The target is Ribonuclease H from Holosporaceae; the sequence shown may be one domain of it.

Target sequence: MTKWHLITDGSCLGNPGKGGWAFILTNEEIETIKSGYEETTTNNRMELQALISGLKLFASKYDNPLTVTMDSQYILNGIKSWMANWKKNNWKTSAKTAVKNQDLWQELDKTMNNMKLSFNWTRGHNGHILHDRVDVIARCAATQHARCQCA

Starting binder, 63 residues: MTAEEALEIGRDGIEAGKIEDAYLVALQYVDDGNELTEEIRAAFAEIARRYNSEELRRKLRSL

This is the structural model for those sequences.
Amino acid sequence: MTKWHLITDGSCLGNPGKGGWAFILTNEEIETIKSGYEETTTNNRMELQALISGLKLFASKYDNPLTVTMDSQYILNGIKSWMANWKKNNWKTSAKTAVKNQDLWQELDKTMNNMKLSFNWTRGHNGHILHDRVDVIARCAATQHARCQCA
Amino acid sequence: MTAEEALEIGRDGIEAGKIEDAYLVALQYVDDGNELTEEIRAAFAEIARRYNSEELRRKLRSL
Repeated sequence: MTKWHLITDGSCLGNPGKGGWAFILTNEEIETIKSGYEETTTNNRMELQALISGLKLFASKYDNPLTVTMDSQYILNGIKSWMANWKKNNWKTSAKTAVKNQDLWQELDKTMNNMKLSFNWTRGHNGHILHDRVDVIARCAATQHARCQCA
Repeated sequence: MTAEEALEIGRDGIEAGKIEDAYLVALQYVDDGNELTEEIRAAFAEIARRYNSEELRRKLRSL
């Protein structure tokens, strides 16, 4: 059975500021790396974009189970716990304000539909080889590769 | 989310420099109507200070 892994990260140089996202999609034999840049964004918007982009690529090619690894407790708690209530409450908090990053959360929800996903958390900068690599790639993207050492 | 989890995420975000992550978790924890113990209030006030968020500060005062 082929085991697929998606590793994601986002980076941002300010709040808001220039940001980058990246993912590595791999099955132990092949590895696909993608990244992107946004001029004005935040860290967690880039984290969401990395996840959305990786899932879309995977879904376009495969129907296998996919294990996702990231260092965002915000995103993982959104997926595990908060999205069900946000959807039930028309994407409003209990305080009747709009859910933060609602646009990307709605896109993520649509993207995840009918996928077979498992989620793992890893602490950032903590020796997880692929996550440390994707972190470097996301930071390189945020600088538009001006200081990138990932070549 | 439990109070213990929220405190751990807050501490980790401060130590790791992931303050926006800690801020967004804290904001959602409050918006979900969870009980705010003295320990939670102190931790979230520090997050609000580091992220410089008047929104989180205001929500902590109103409870």

The complexes and the verdicts on binding are all computed, with nothing measured in a lab.

## Round 1: Q28E

Q: Would the Q28E variant be predicted to bind the target less well than the parent, which here is the starting design?

A: Yes, far less well, so Q28 stays. Q28 sits on the binder's helix 2, where it packs against the target's W82 and W86 and hydrogen-bonds to W86. In the model, E28 keeps all of those contacts, so the contact list alone doesn't explain so large a predicted drop. A likely reason is charge: glutamate is about the same size as glutamine, but it places a negative charge beside two large aromatic rings.

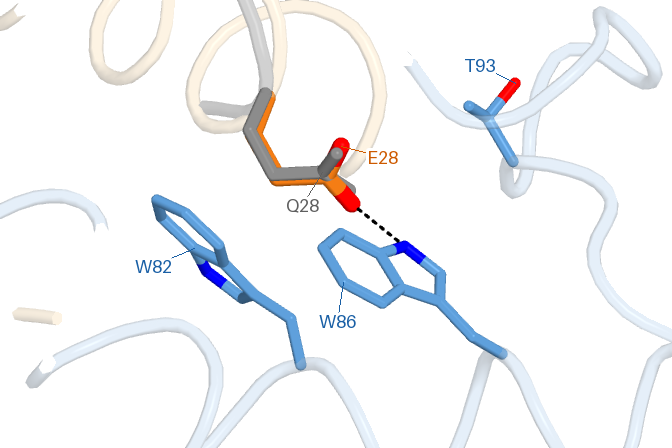
Close-up of Q28E with the target's W82, W86 and T93; the old side chain is gray, the new one orange and the target's residues blue. The close-ups each come from a single predicted structure, whose polar contacts are dashed; the description keeps to bonds found in a majority of the models.

## Round 2: D31A

Q: Imagine a version of this binder that differs from the parent only by D31A. How would its predicted affinity for the target compare?

A: Lower than the parent's, so the change is dropped. D31 is also on helix 2, where it packs on the target's T93 while its backbone hydrogen-bonds to the target's S94. Alanine keeps both contacts. What disappears is elsewhere: the binder's K18 no longer hydrogen-bonds to the backbone of the target's D71. That may contribute, but the contacts at position 31 itself don't account for the result.

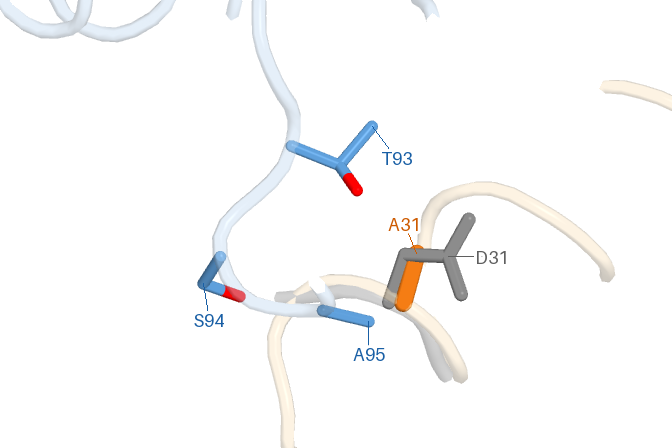
Close-up of D31A with the target's T93, S94 and A95.

## Round 3: Q28D

Q: Explain whether the Q28D variant is expected to gain or lose affinity for the target compared with the parent.

A: It loses affinity, and by a large margin in the prediction, so Q28 remains. The parent's glutamine touches both of the target's tryptophans, W82 and W86. With aspartate, the model can't place the side chain reliably, so no contact can be claimed for it. Aspartate is shorter than glutamine as well as charged, and both differences probably count against it beside these rings.

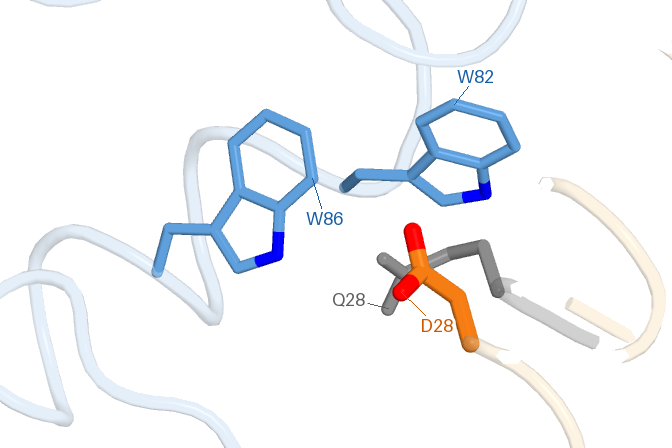
Close-up of Q28D with the target's W82 and W86.

## Round 4: K18N

Q: Relative to the parent, is the K18N variant predicted to be a tighter or a looser binder of the target?

A: Looser, and the parent is kept. K18 lies in a loop of the binder and forms salt bridges with two acidic target residues, E47 and D71, plus a hydrogen bond to the backbone of D71. N18 makes only faint contact with the target's N43 and D71. The likely reason is simple: asparagine is shorter and carries no charge, so it can't replace lysine's salt bridges.

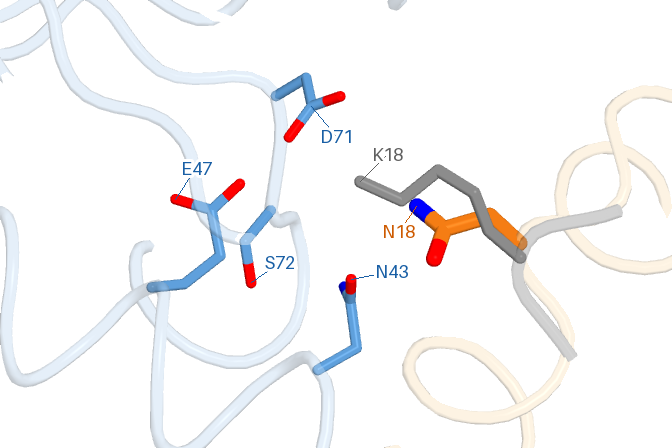
Close-up of K18N with the target's N43, E47, D71 and S72.

## Round 5: E55Y

Q: I wonder if you could help me understand the predicted effect of E55Y on how well the binder recognises the target.

A: Recognition suffers badly in the prediction, and E55 is retained. E55 is on helix 4, where its negative charge forms a salt bridge with the target's K100. Tyrosine has no such charge to offer, and the model doesn't settle on a dependable position for it. Losing the charge pairing with K100 is the probable cause.

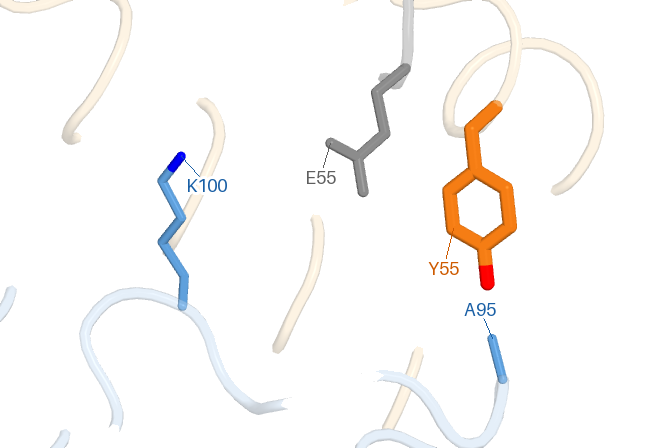
Close-up of E55Y with the target's A95 and K100.

## Round 6: L24Y

Q: Would the L24Y variant be expected to bind the target less well than the parent?

A: Yes, less well, so L24 stays. L24, on helix 2, packs against three target residues: N44, Y74 and K100. Y24 still packs on Y74 and K100 but loses N44. Nearby, the binder's E20 also gives up its hydrogen bond to N44, although E20 gains packing on the target's N43 and D21 gains packing on Q73. Tyrosine is bulkier than leucine and carries a polar group, and it probably fits this spot less well.

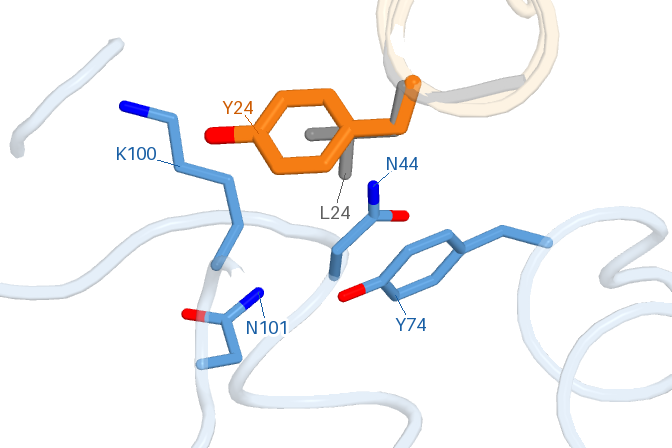
Close-up of L24Y with the target's N44, Y74, K100 and N101.

## Round 7: L63A

Q: Imagine a version of this binder that differs from the parent only by L63A. How would its modelled affinity compare?

A: Higher than the parent's, so L63A is carried forward and the parent now has A63. This is the last residue of the binder, in a loop, and neither leucine nor alanine has a steady contact with the target. The one new contact is at a distance, where the binder's D21 now also packs on the target's S72. That is slim evidence, and the contacts don't really explain the predicted gain.

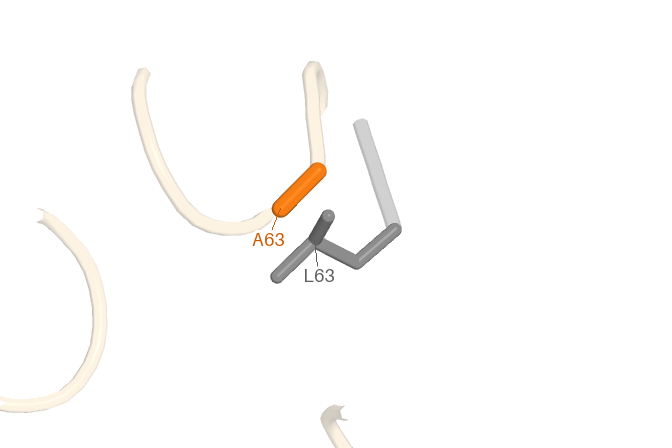
Close-up of L63A, with no target residue close enough to be drawn.

## Round 8: F44Y

Q: Explain whether the F44Y variant is predicted to gain or lose affinity for the target compared with the parent.

A: It gains affinity, and Y44 joins A63 in the new parent. Position 44 is on helix 3, and neither side chain there has a steady contact with the target. The change adds a polar hydroxyl to an aromatic ring. Elsewhere, the binder's V25 picks up packing on the target's Q73. Any benefit must be indirect, and the contacts don't show how it would arise.

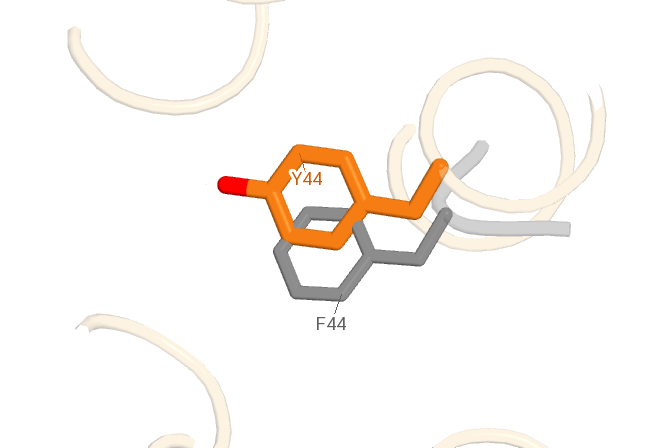
Close-up of F44Y, with no target residue close enough to be drawn.

## Round 9: L24D

Q: Relative to the parent, is the L24D variant a tighter or a looser binder of the target, as predicted?

A: Looser, by a wide margin, so L24 is kept again. D24 does find partners: a salt bridge with the target's K100, a hydrogen bond to N44, and packing on Y74 and K100. Yet leucine's packing on N44 is gone. Around it, the binder's D21 stops packing on Y74, L27 stops packing on K100, and E20 loses its hydrogen bond to N44. The new salt bridge apparently doesn't repay swapping a greasy side chain for a small charged one.

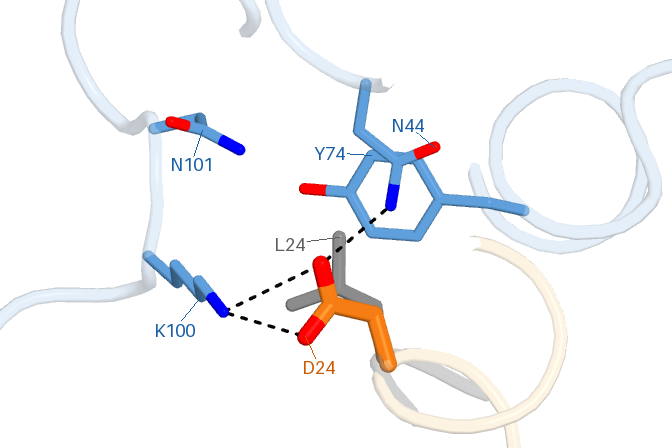
Close-up of L24D with the target's N44, Y74, K100 and N101.

## Round 10: K59R

Q: I wonder if you could help me understand the expected effect of K59R on how well the binder recognises the target.

A: Recognition looks essentially the same in the prediction, and the parent keeps K59. This helix 4 lysine has no steady contact with the target, and R59 only grazes the target's S94. The binder's D31 now reaches S94 with its side chain instead of its backbone. Since lysine and arginine are both long and positively charged, a small effect at the edge of the interface is unsurprising.

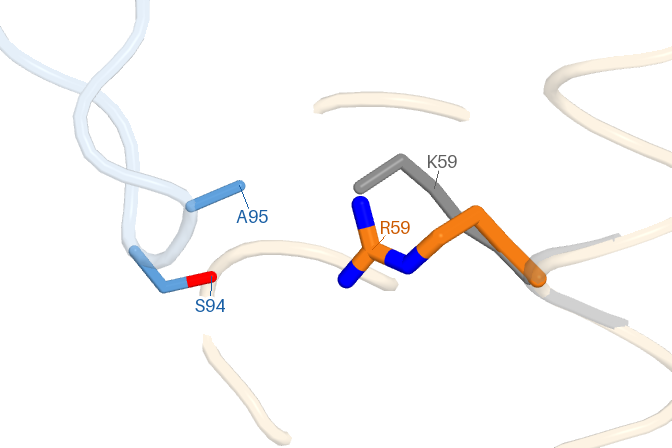
Close-up of K59R with the target's S94 and A95.

## Round 11: L24Y/Y51N

Q: Would the L24Y/Y51N variant be predicted to bind the target less well than the parent?

A: Yes, less well, and neither change is kept. Y24 again packs on the target's Y74 and K100 but not on N44. On helix 3, Y51 packs on the target's N15 and hydrogen-bonds to it, whereas N51 has only a glancing contact there, plausibly because it is smaller and lacks the ring. L24Y alone was also predicted to be worse in an earlier parent, so Y51N's own share can't be separated out.

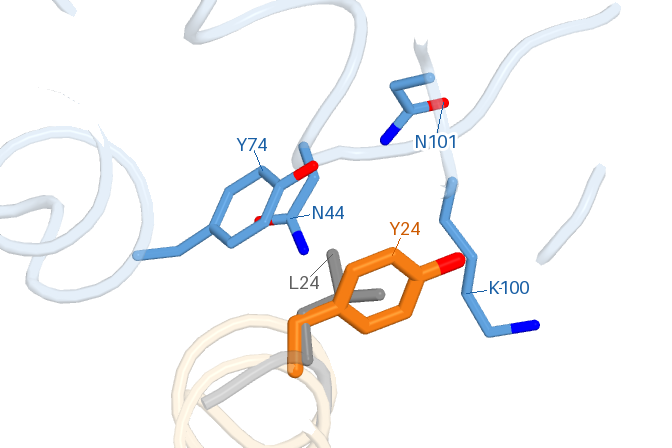
Close-up of L24Y, from the L24Y/Y51N pair, with the target's N44, Y74, K100 and N101.

## Round 12: I9L/E20S

Q: Imagine a version of this binder that differs from the parent only by I9L/E20S. How would its predicted affinity compare?

A: Much lower than the parent's, so both original residues stay. I9, on helix 1, packs on the target's Q73. E20, on helix 2, packs on N44 and hydrogen-bonds to the side chains of T42 and N44 and to the backbone of N43 and N44. Neither L9 nor S20 gets a trustworthy placement in the model. Serine is smaller than glutamate and uncharged, while leucine is a close relative of isoleucine, but this round alone can't say which change does the harm.

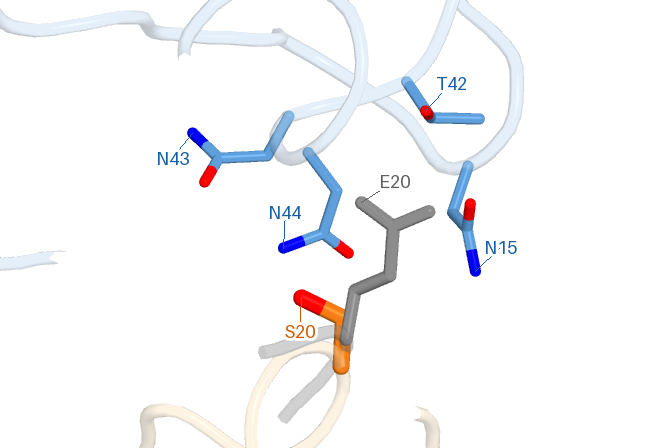
Close-up of E20S, from the I9L/E20S pair, with the target's N15, T42, N43 and N44.

## Round 13: D21N

Q: Explain whether the D21N variant is expected to gain or lose affinity for the target compared with the parent.

A: It loses a great deal of affinity in the prediction, so D21 stays. On helix 2, D21 hydrogen-bonds to the target's S72 and to the backbone of Q73 and Y74, and packs on S72 and Y74. N21 keeps the S72 hydrogen bond and the Y74 packing but loses the rest. The two side chains are nearly the same size, so the missing negative charge is the likeliest culprit.

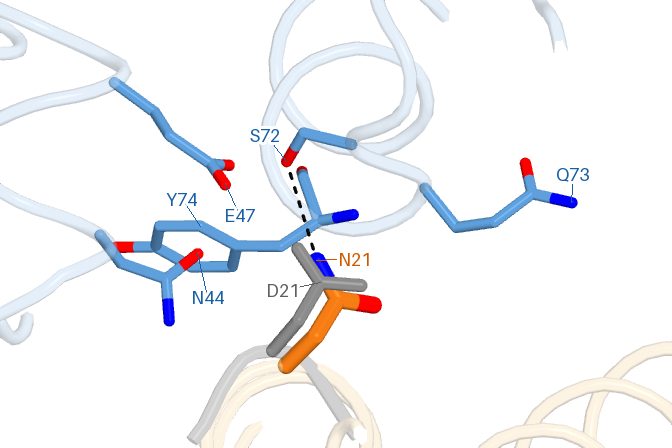
Close-up of D21N with the target's N44, E47, S72, Q73 and Y74.

## Round 14: A16D/A43V

Q: Relative to the parent, is the A16D/A43V variant predicted to be a tighter or a looser binder of the target?

A: Tighter, so both changes join A63 and Y44 in the new parent. A16, on helix 1, has no steady contact with the target, but D16 packs on the target's R123 and forms a salt bridge with it. Position 43, on helix 3, has no steady target contact before or after. The new pairing of opposite charges is a plausible source of the gain, though the two changes came together and V43 may matter too.

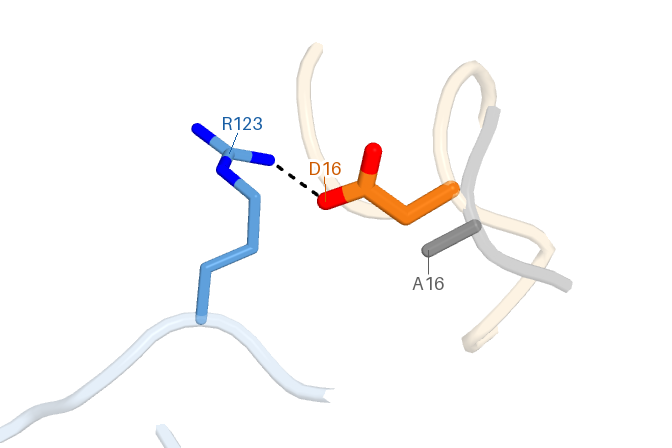
Close-up of A16D, from the A16D/A43V pair, with the target's R123.

## Round 15: K18R/Q28K

Q: I wonder if you could help me understand the predicted effect of K18R/Q28K on how well the binder recognises the target.

A: Recognition suffers severely in the prediction, and both changes are dropped. In this parent, K18 packs on the target's D71 and forms a salt bridge with it, while Q28 contacts W82 and W86. Neither replacement has a reliable position in the model. Arginine keeps the positive charge at 18, whereas lysine puts a new charge beside the tryptophans, where E28 and D28 also did poorly. That casts suspicion on Q28K without clearing K18R.

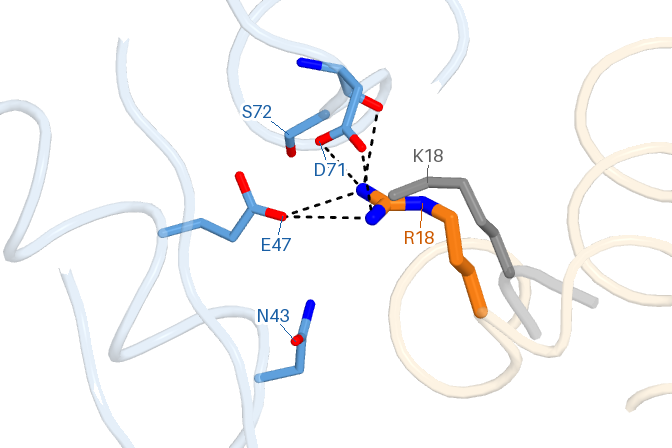
Close-up of K18R, from the K18R/Q28K pair, with the target's N43, E47, D71 and S72.

## Round 16: E20S

Q: Would the E20S variant be expected to bind the target less well than the parent?

A: No, about as well, though without a gain the parent keeps E20. This is striking, because E20's hydrogen bonds to the target's T42, N43 and N44 shrink to faint contact from S20 with N43 and N44. Those bonds may be worth little overall, perhaps because a charged side chain must give up water to make them. It also suggests that the harm in I9L/E20S came from I9L or from the combination, although that pair was tried in an earlier parent.

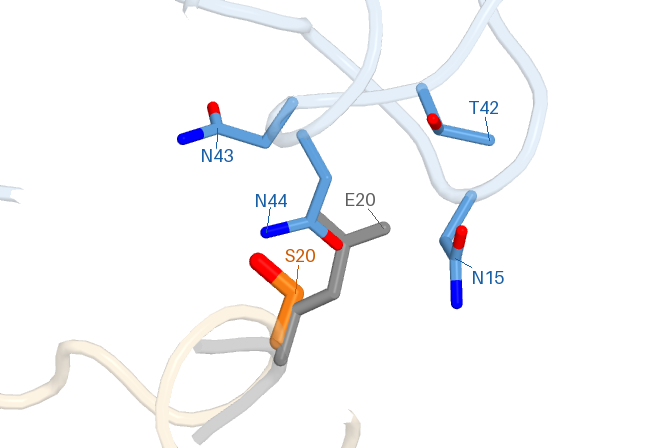
Close-up of E20S with the target's N15, T42, N43 and N44.

## Round 17: L24F/D32F

Q: Imagine a version of this binder that differs from the parent only by L24F/D32F. How would its computed affinity compare?

A: Lower than the parent's, so neither change is kept. F24 packs on the target's Y74 and K100 but, like Y24 and D24, loses the packing on N44. F32, also on helix 2, gains packing on W82, N85 and W86, where D32 only grazed W82. Meanwhile K18 stops packing on D71, D21 stops packing on Y74, and E20 loses its hydrogen bond to T42. Extra aromatic contact evidently doesn't make up the difference, but the blame can't be divided between the two.

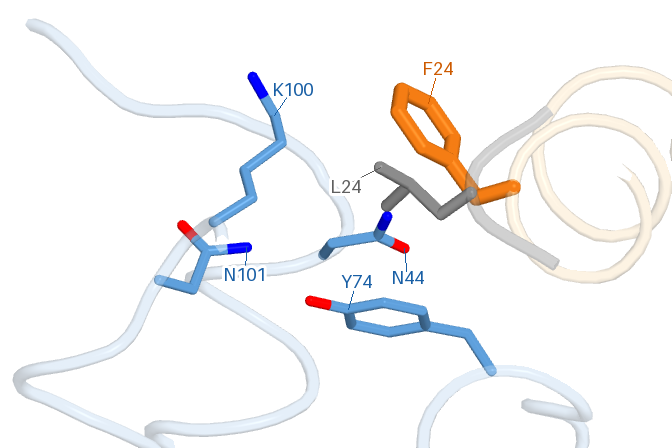
Close-up of L24F, from the L24F/D32F pair, with the target's N44, Y74, K100 and N101.

## Round 18: D21T

Q: Explain whether the D21T variant is predicted to gain or lose affinity for the target compared with the parent.

A: It loses affinity, again by a large margin, so D21 stays. T21 forms a hydrogen bond to the target's N44, but all of D21's contacts with S72, Q73 and Y74 vanish. The binder's D16 also loses its contacts with R123, and K18 its packing on D71. Like asparagine, threonine has no negative charge, which fits the idea that this position needs one.

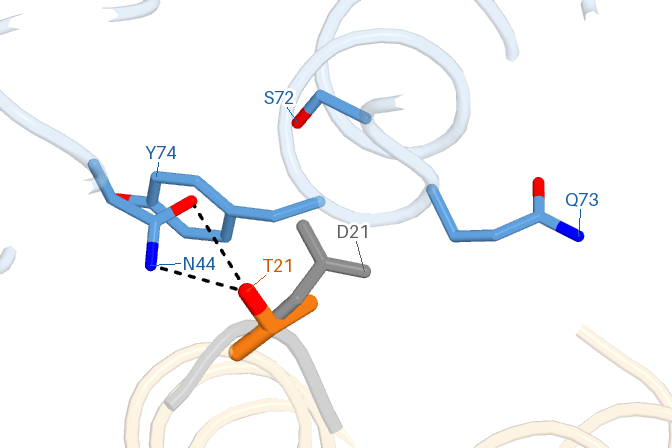
Close-up of D21T with the target's N44, S72, Q73 and Y74.

## The design that comes out

The overall best carries L63A, F44Y and A16D/A43V, and is predicted to bind far better than the starting design.

Final binder: MTAEEALEIGRDGIEDGKIEDAYLVALQYVDDGNELTEEIRAVYAEIARRYNSEELRRKLRSA

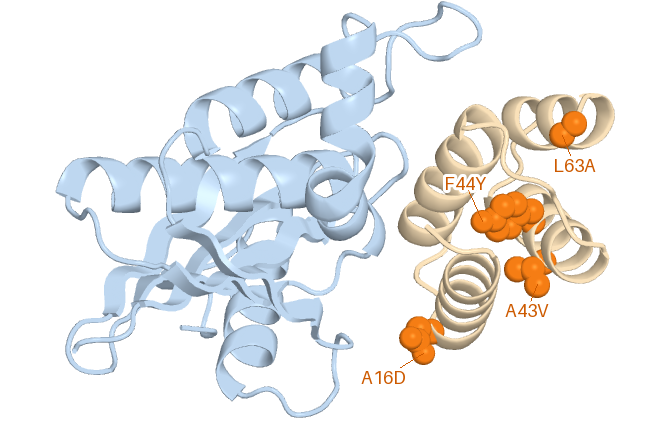
The whole final complex, with the target pale blue, the binder pale orange, and the side chains that differ from the start shown as orange spheres.

## What this target wants from a binder

The predictions favor a binder whose helix 2 carries most of the interface. Position 21 wants aspartate: both neutral replacements are predicted to be much worse. Position 24 wants leucine, whose packing on the target's N44, Y74 and K100 no substitute fully reproduces. Position 28 wants a neutral polar glutamine beside the target's W82 and W86. Acidic residues there are predicted to do badly, and lysine did too, though only alongside K18R.

Around that core, charges should answer charges. K18 suits the target's acidic D71, and E55 suits its basic K100. D12 pairs with the target's R123, and D16 adds a second acid there, although its benefit was never separated from A43V. Y51 on N15 and I9 on Q73 also look worth keeping, but each was changed only as part of a pair.

The predictions warn against charges beside the tryptophans, against neutral residues where a salt bridge exists, and against trading leucine 24 for something larger or charged. They also warn against counting contacts: E20 can become serine at little predicted cost, while Q28E keeps its contacts and still falls far behind. Finally, positions away from the target deserve a try, since L63A and F44Y are both predicted to help for reasons the contacts don't reveal.